Researcher: The target is a response regulator transcription factor from Paenibacillus, possibly just one domain of it: MRVGIVDDQQLVRHGFITLLTDKEDMEVVGEASDGREAVLLADRACPHALLMDVQMPEYSGIDATREILATCRTARLSF

The starting nanobody, numbered sequentially along its chain, is: EVQLQASGGGLVQPGGSLRLSCAASGIAVSSAAMSWYRQAPGKQREVVATISTEGTPAYQDSVEGRFTISRDMAKNTVYLQMNSLKPEDTAVYFCNALRFGGTYRAYWGQGTQVTVSS

This is the structural model for those sequences.
Amino acid sequence: MRVGIVDDQQLVRHGFITLLTDKEDMEVVGEASDGREAVLLADRACPHALLMDVQMPEYSGIDATREILATCRTARLSF
Amino acid sequence: EVQLQASGGGLVQPGGSLRLSCAASGIAVSSAAMSWYRQAPGKQREVVATISTEGTPAYQDSVEGRFTISRDMAKNTVYLQMNSLKPEDTAVYFCNALRFGGTYRAYWGQGTQVTVSS
């Protein structure tokens, strides 16, 4: 399963990537620190899912979801 | 082959200092997000500090202001300077490299024991 990680806190984001990378069935294909970067990541890598922190205040998960779905039909949001 | 060799652990009194070193081979420390993790007995391994490929550090709240992560590109080595050590910092410390090449790969070093006790 190809996933991207979206979180505004570097320490937390890298910890999650490391944790998921240790899973046999997980492939982390990119990271993003906000919703705009998440859209760019989805365009570049088209992950099966994006794991997003709902506490990102500068860009709503709804706006990011709409832009991702318009660009990459297989990407999903987990929050 | 990527190898990470952590060293510099030991026994220190509360308030003391230690510097951990992580010597890397088979990978440039500038090409990966480098991190220190720790694991206390009976607890889950937790991330303590990370330094991005761009050189931006980030810290767990419990160590911010006391610990400093840095790297020396010439020696291909990552450091964790630990000041004002507390008994709660007692753990095995691990070096980690997180490298991107289309997907992420994680590499782990052997642990080095840090014990903070009277």

Modeller: All structures and binding changes here come from a prediction model and its score, with nothing measured in the lab.

Researcher: What do Thr56→Ile in the nanobody's CDR2 and Arg99→Tyr in CDR3 do?

Modeller: Predicted binding is unchanged, so the starting design remains the current lead. Position 56 hydrogen-bonds to target Gln10 through the backbone, which isoleucine preserves. Neither residue at 99 makes steady contact.

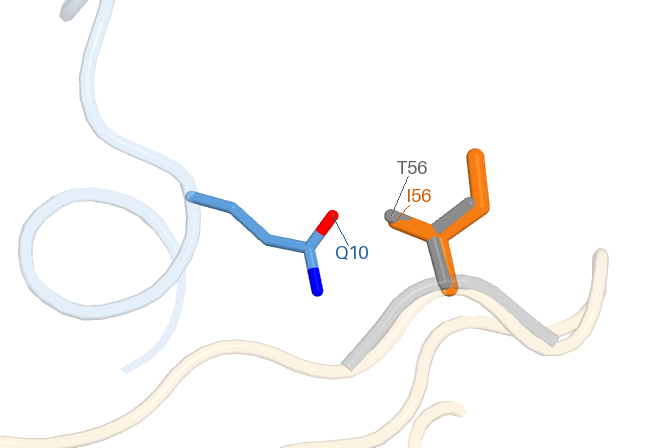
Thr56→Ile beside target Gln10, with the old side chain gray, the new one orange and target residues blue. Only one of the repeated predictions is pictured each time, with dashes for its possible hydrogen bonds; the text goes by what most predictions agree on, which may be fewer bonds.

Researcher: And Ala58→Val with Tyr59→Arg, both in CDR2?

Modeller: Predicted affinity falls. Ala58 rests on target Gln10, whereas valine meets target Leu11, and either residue at 59 only grazes that leucine. The nanobody's Thr50 loses its packing on both, and Thr56 its hydrogen bond, suggesting the pair displaces the loop.

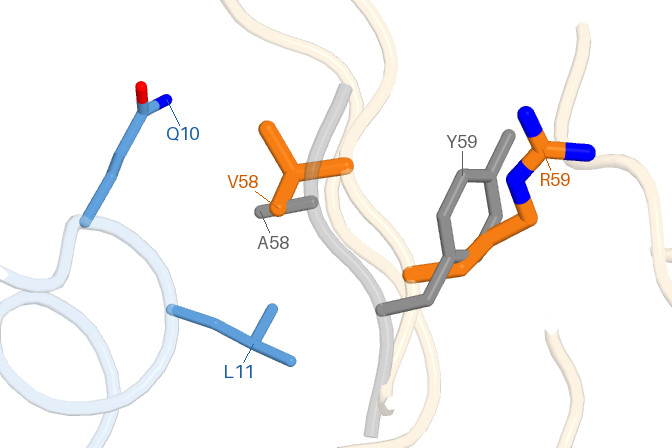
Ala58→Val and Tyr59→Arg with target Gln10 and Leu11.

Researcher: What about Thr50→Asn in CDR2 with Thr103→His in CDR3?

Modeller: Predicted binding is improved, and this becomes the current lead. Asn50 keeps threonine's contact with target Leu11 and hydrogen bond to target His14, while packing on target Gln10 gives way to a hydrogen bond. An amide, both donor and acceptor, suits those polar partners. His103 still lies against target Glu27 and adds a hydrogen bond to it. Either mutation could be responsible.

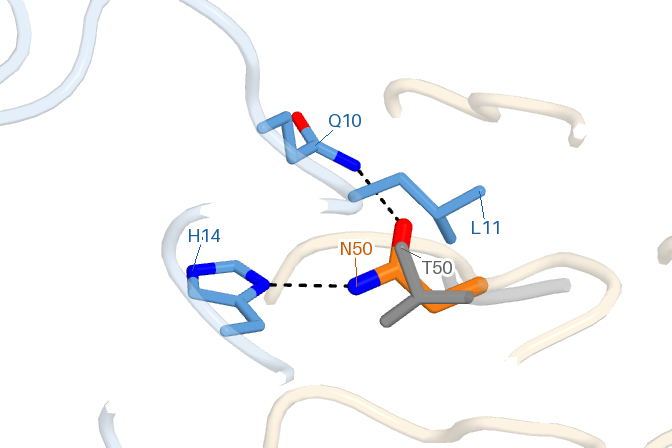
Thr50→Asn with target Gln10, Leu11 and His14.

Researcher: How does Tyr59→Ala fare with Tyr104→Arg in CDR3?

Modeller: Predicted affinity falls sharply. Tyr104 packs against target Ile17, Val28, Gly30 and Glu31, hydrogen-bonds to Glu31 and pairs backbones with Val28. Arginine retains only the Val28 packing. Position 59 stays peripheral, so losing the ring at 104 is the likelier cause.

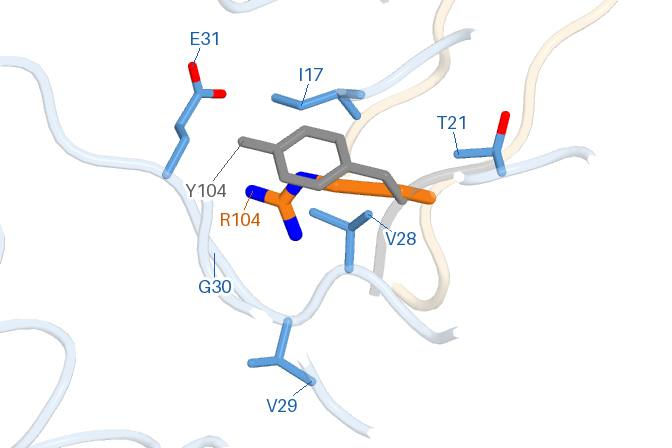
Tyr104→Arg with target Ile17, Thr21 and Val28 through Glu31.

Researcher: And Tyr104→Phe alone?

Modeller: It is superior by the score and becomes the current lead. Phenylalanine preserves the ring's packing and the backbone bond to target Val28, giving up only the hydrogen bond to target Glu31. Perhaps the hydroxyl costs more to shield from water than that bond repays.

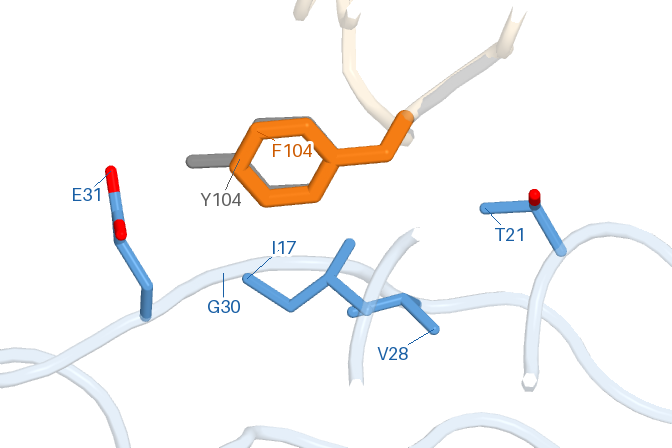
Tyr104→Phe with target Ile17, Thr21, Val28, Gly30 and Glu31.

Researcher: What happens with Pro57→Ile in CDR2 and Phe100→Trp in CDR3?

Modeller: Predicted binding is reduced. Tryptophan extends phenylalanine's contact with target Val29 to Gly30, while position 57 still just brushes target Gln10. The nanobody's Thr56 gains packing on that glutamine, but its Ala33 leaves target His14. These shifts don't clearly explain the decline.

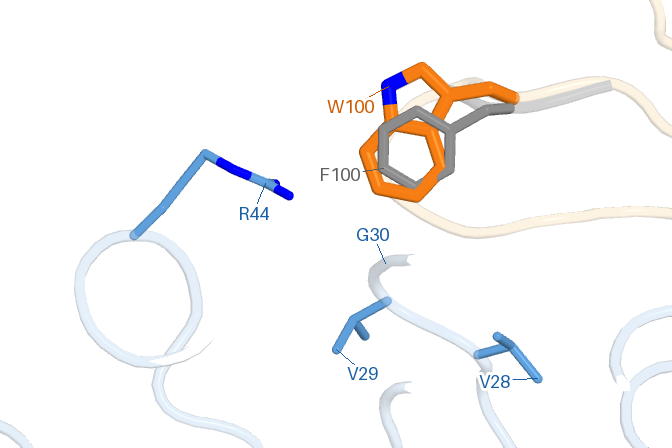
Phe100→Trp with target Val28, Val29, Gly30 and Arg44.

Researcher: What does Leu98→Asp do in CDR3?

Modeller: It is predicted to destabilize the complex severely, leaving no reliable binding arrangement. Leu98 sits against His14 and Ile17 on a target helix, where a short, charged side chain would probably replace hydrophobic packing with a costly buried charge.

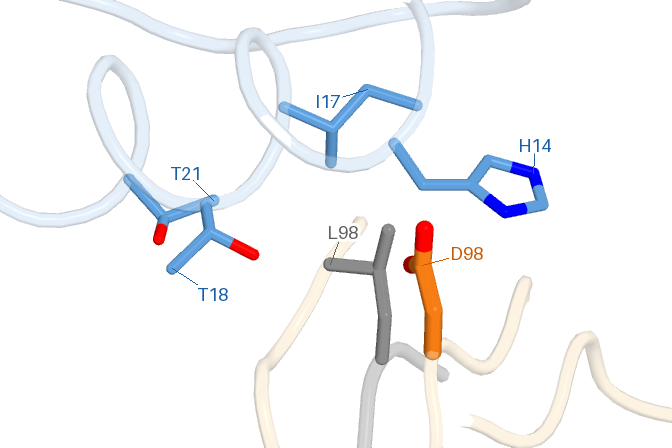
Leu98→Asp with target His14, Ile17, Thr18 and Thr21.

Researcher: How about Phe104→Asn?

Modeller: Predicted affinity falls steeply. Asparagine touches target Val28 and hydrogen-bonds to its backbone, but abandons the ring's contacts with Ile17, Gly30 and Glu31. The nanobody's Phe100 picks up target Ile17 and Glu31, apparently without compensating, while its His103 and framework Trp108 lose packing.

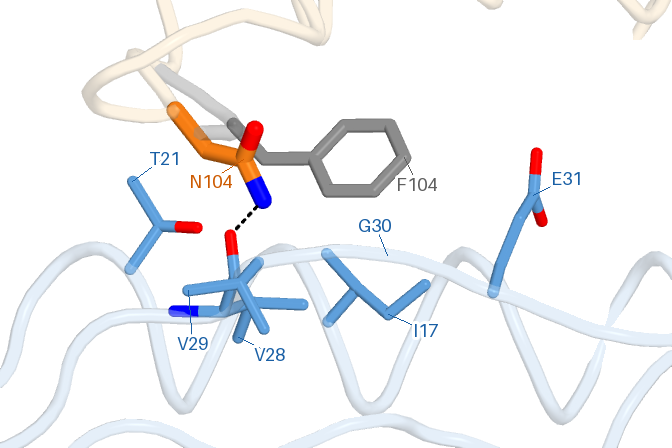
Phe104→Asn with target Ile17, Thr21 and Val28 through Glu31.

Researcher: And Phe104→Ser?

Modeller: That is far inferior by the score. Serine bonds to the backbone of target Val28 but keeps none of the ring's packing, and the nanobody's Phe100 leaves target Val29. A hydrogen bond seems a poor substitute for covering this surface.

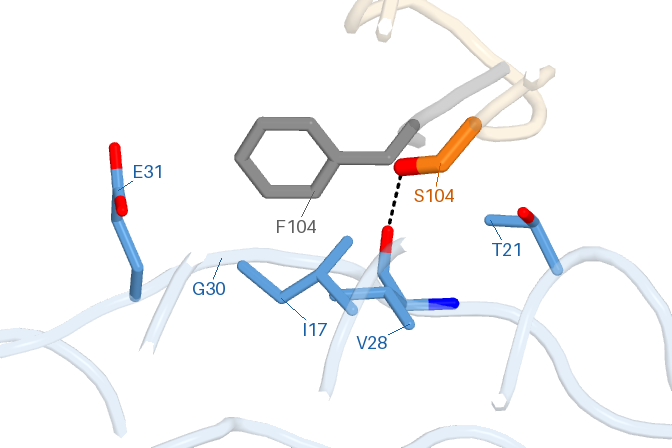
Phe104→Ser with target Ile17, Thr21, Val28, Gly30 and Glu31.

Researcher: What comes of Phe100→Leu?

Modeller: Predicted binding is greatly reduced. Leucine loses target Val29 and only skims His14 and Glu31. In the nanobody, His103 stops packing on target Glu27, and Phe104 loses its backbone bond and its contact with target Glu31. The ring at 100 may brace CDR3 in a way hydrophobicity alone cannot.

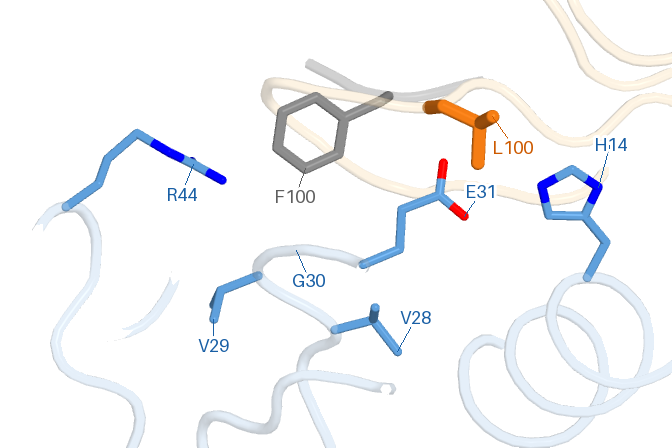
Phe100→Leu with target His14, Val28 through Glu31, and Arg44.

Researcher: What about Ser52→Ala in CDR2 with His103→Val?

Modeller: Predicted affinity holds steady, and the current lead stays. Position 52 remains marginal near target Gln10, now also grazing His14. Valine lies against target Glu27 as histidine does, so a polar side chain appears optional at 103.

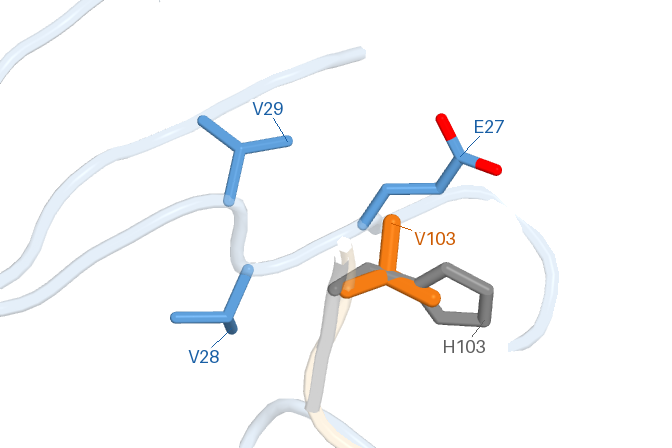
His103→Val with target Glu27, Val28 and Val29.

Researcher: And Asn50→Tyr together with Leu98→Ser?

Modeller: The pair is predicted to destabilize the complex badly, with no dependable pose. Tyrosine replaces the amide bridging target Gln10 and His14, while serine is probably too small and polar to cover target Ile17. Their effects can't be separated here.

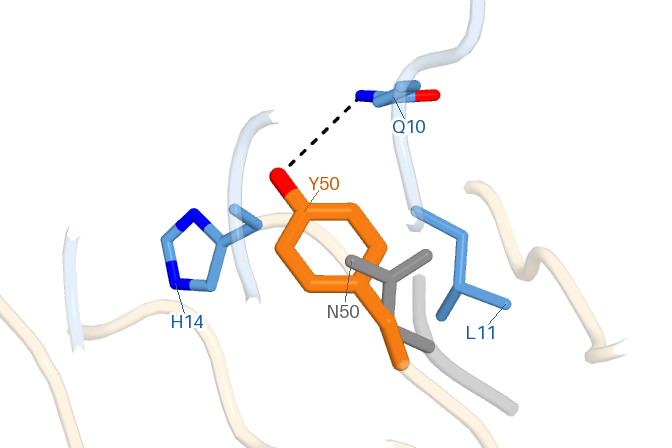
Asn50→Tyr with target Gln10, Leu11 and His14.

Researcher: How do Ala58→Gln and Leu98→Tyr turn out?

Modeller: Far inferior by the score, and the nanobody's placement is uncertain. Both add bulk where the current lead already meets the target, at Gln10 for alanine and at His14 and Ile17 for leucine. Crowding at either site is plausible.

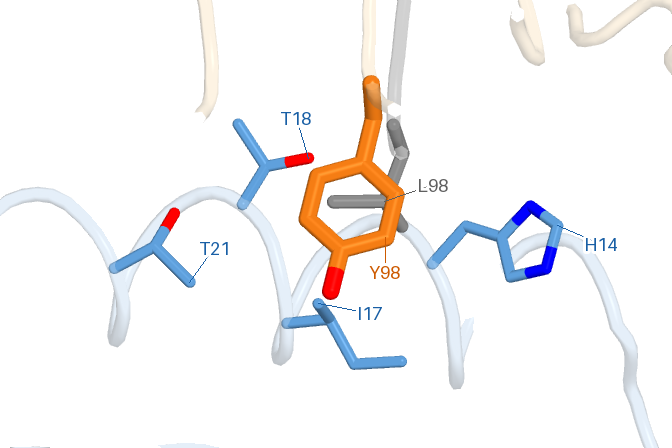
Leu98→Tyr with target His14, Ile17, Thr18 and Thr21.

Researcher: What does Leu98→Gln do by itself?

Modeller: Predicted affinity falls a long way. Glutamine keeps target Ile17 and hydrogen-bonds to Thr18, but loses His14. The nanobody's Phe100 shifts from target Val29 to His14, Ile17 and Glu31, and Phe104 loses its backbone bond. Even an uncharged polar residue near leucine's size seems to unsettle the loop.

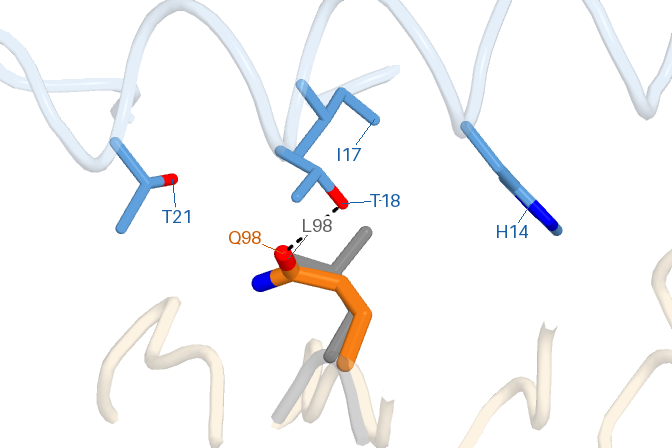
Leu98→Gln with target His14, Ile17, Thr18 and Thr21.

Researcher: And Phe104→Arg with Ala106→Thr, both in CDR3?

Modeller: Predicted binding is strongly reduced. Arginine makes no lasting contact where the ring was, and the nanobody's Phe100, His103 and Trp108 all lose packing. Threonine settles against target Thr21, which alanine hardly reaches. As in the earlier round with arginine, the missing ring probably dominates.

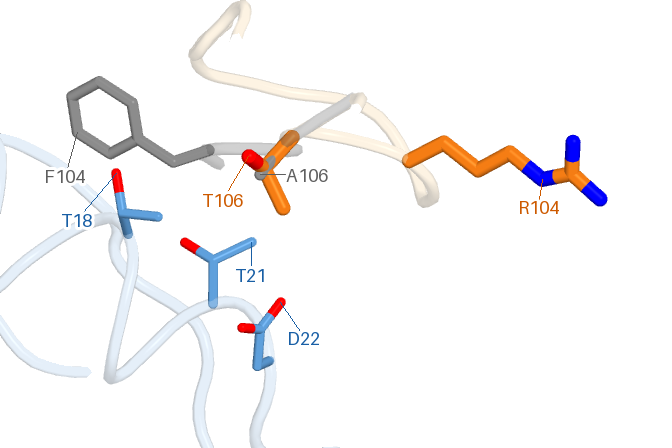
Phe104→Arg and Ala106→Thr with target Thr18, Thr21 and Asp22, the old binder overlaid on the new pose.

Researcher: What about Phe104→Tyr with Ala106→Asn?

Modeller: It is inferior by the score. Tyrosine keeps the ring contacts and restores the hydrogen bond to target Glu31, while Asn106 packs on target Thr21 and bonds to Asp22. The added contacts don't explain the drop, though it agrees with the earlier preference for phenylalanine.

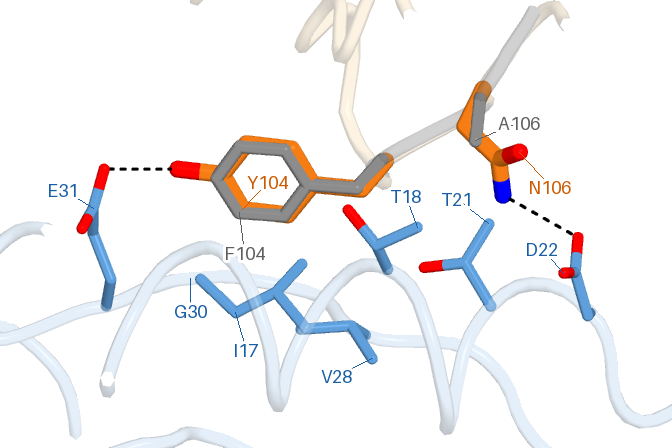
Phe104→Tyr and Ala106→Asn with target Ile17, Thr18, Thr21, Asp22, Val28, Gly30 and Glu31.

Researcher: How does Asn50→Tyr do with Ala106→Ser?

Modeller: Predicted affinity falls. Tyrosine still bonds to target Gln10 and packs against it and His14, but loses the His14 hydrogen bond and the Leu11 contact. Ser106 reaches target Thr21 and Asp22. The nanobody's Ser35 and Trp108 gain hydrogen bonds, yet its Ala33, Thr56 and Ala58 lose contacts, suggesting the bulky ring pushes CDR2 aside.

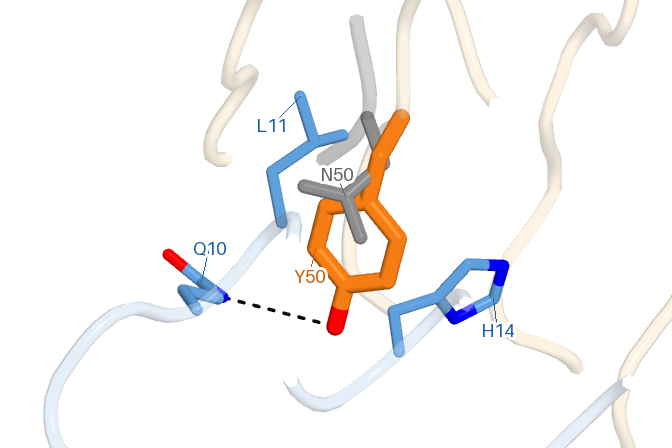
Asn50→Tyr with target Gln10, Leu11 and His14.

Researcher: And Thr53→Glu in CDR2 with His103→Thr?

Modeller: Predicted binding is essentially unchanged, so neither is kept. Position 53 has no stable contact either way, and threonine takes over histidine's packing on target Glu27. This tolerance hints that Asn50 supplied the gain when it arrived with His103.

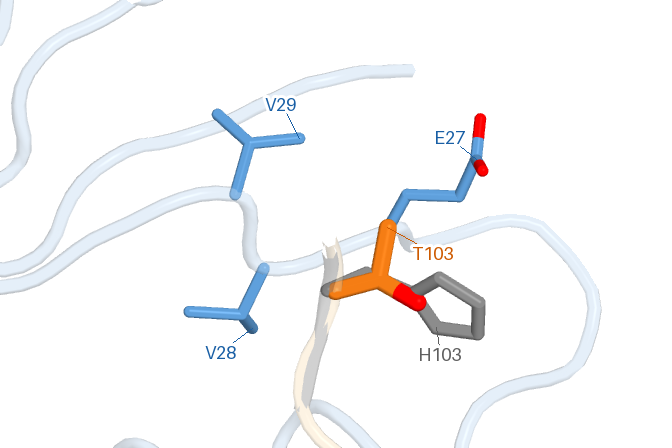
His103→Thr with target Glu27, Val28 and Val29.

Researcher: What happens with Thr56→Ser and Leu98→Gln?

Modeller: They are predicted to destabilize the complex greatly, and no convincing pose emerges. Serine could in principle keep the backbone bond to target Gln10. Glutamine at 98 is already very unfavorable alone, so losing leucine's packing on target His14 and Ile17 is the likely main cause.

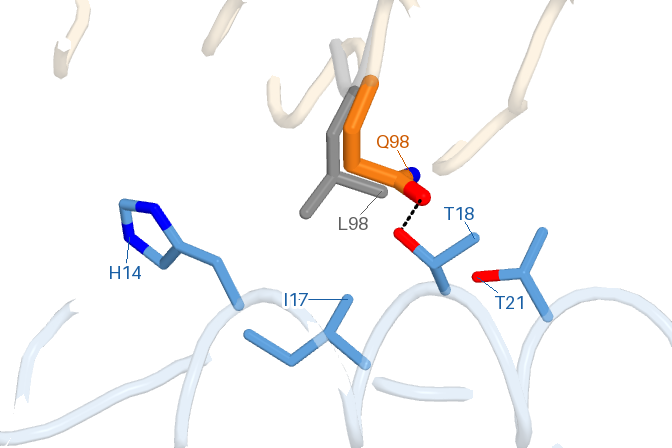
Leu98→Gln with target His14, Ile17, Thr18 and Thr21.

Researcher: Which design is best overall?

Modeller: The one carrying Thr50→Asn, Thr103→His and Tyr104→Phe. It is far superior to the start by the score, with a confidently predicted interface: EVQLQASGGGLVQPGGSLRLSCAASGIAVSSAAMSWYRQAPGKQREVVANISTEGTPAYQDSVEGRFTISRDMAKNTVYLQMNSLKPEDTAVYFCNALRFGGHFRAYWGQGTQVTVSS

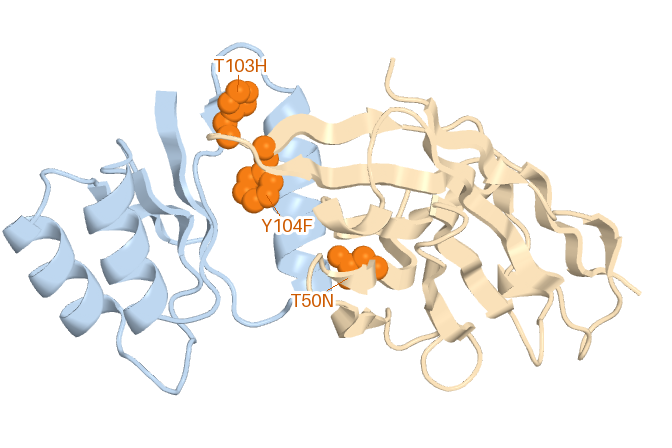
The final complex, with the target pale blue, the nanobody pale orange and side chains that differ from the start as orange spheres.

Researcher: So what does this target want from a binder?

Modeller: The predictions favor a hydrophobic CDR3 core. Leu98 covers target His14 and Ile17, and Phe100 rests on target Val29. Phe104 spans target Ile17, Val28, Gly30 and Glu31 while pairing backbones with Val28.

In CDR2 they favor a compact amide at 50, bonding to target Gln10 and His14, and probably a small residue at 58. The nanobody's Ala33, Val47 and Trp108 add packing on target His14, Leu11 and Thr18, respectively. Position 103 accepts histidine, valine or threonine, and 52, 53, 56 and 99 tolerate some variation.

The predictions argue against polar or charged replacements at 98 and 104, trading the ring at 100 for leucine, and probably extra bulk at 50 and 58. New hydrogen bonds do not appear to repay lost core packing.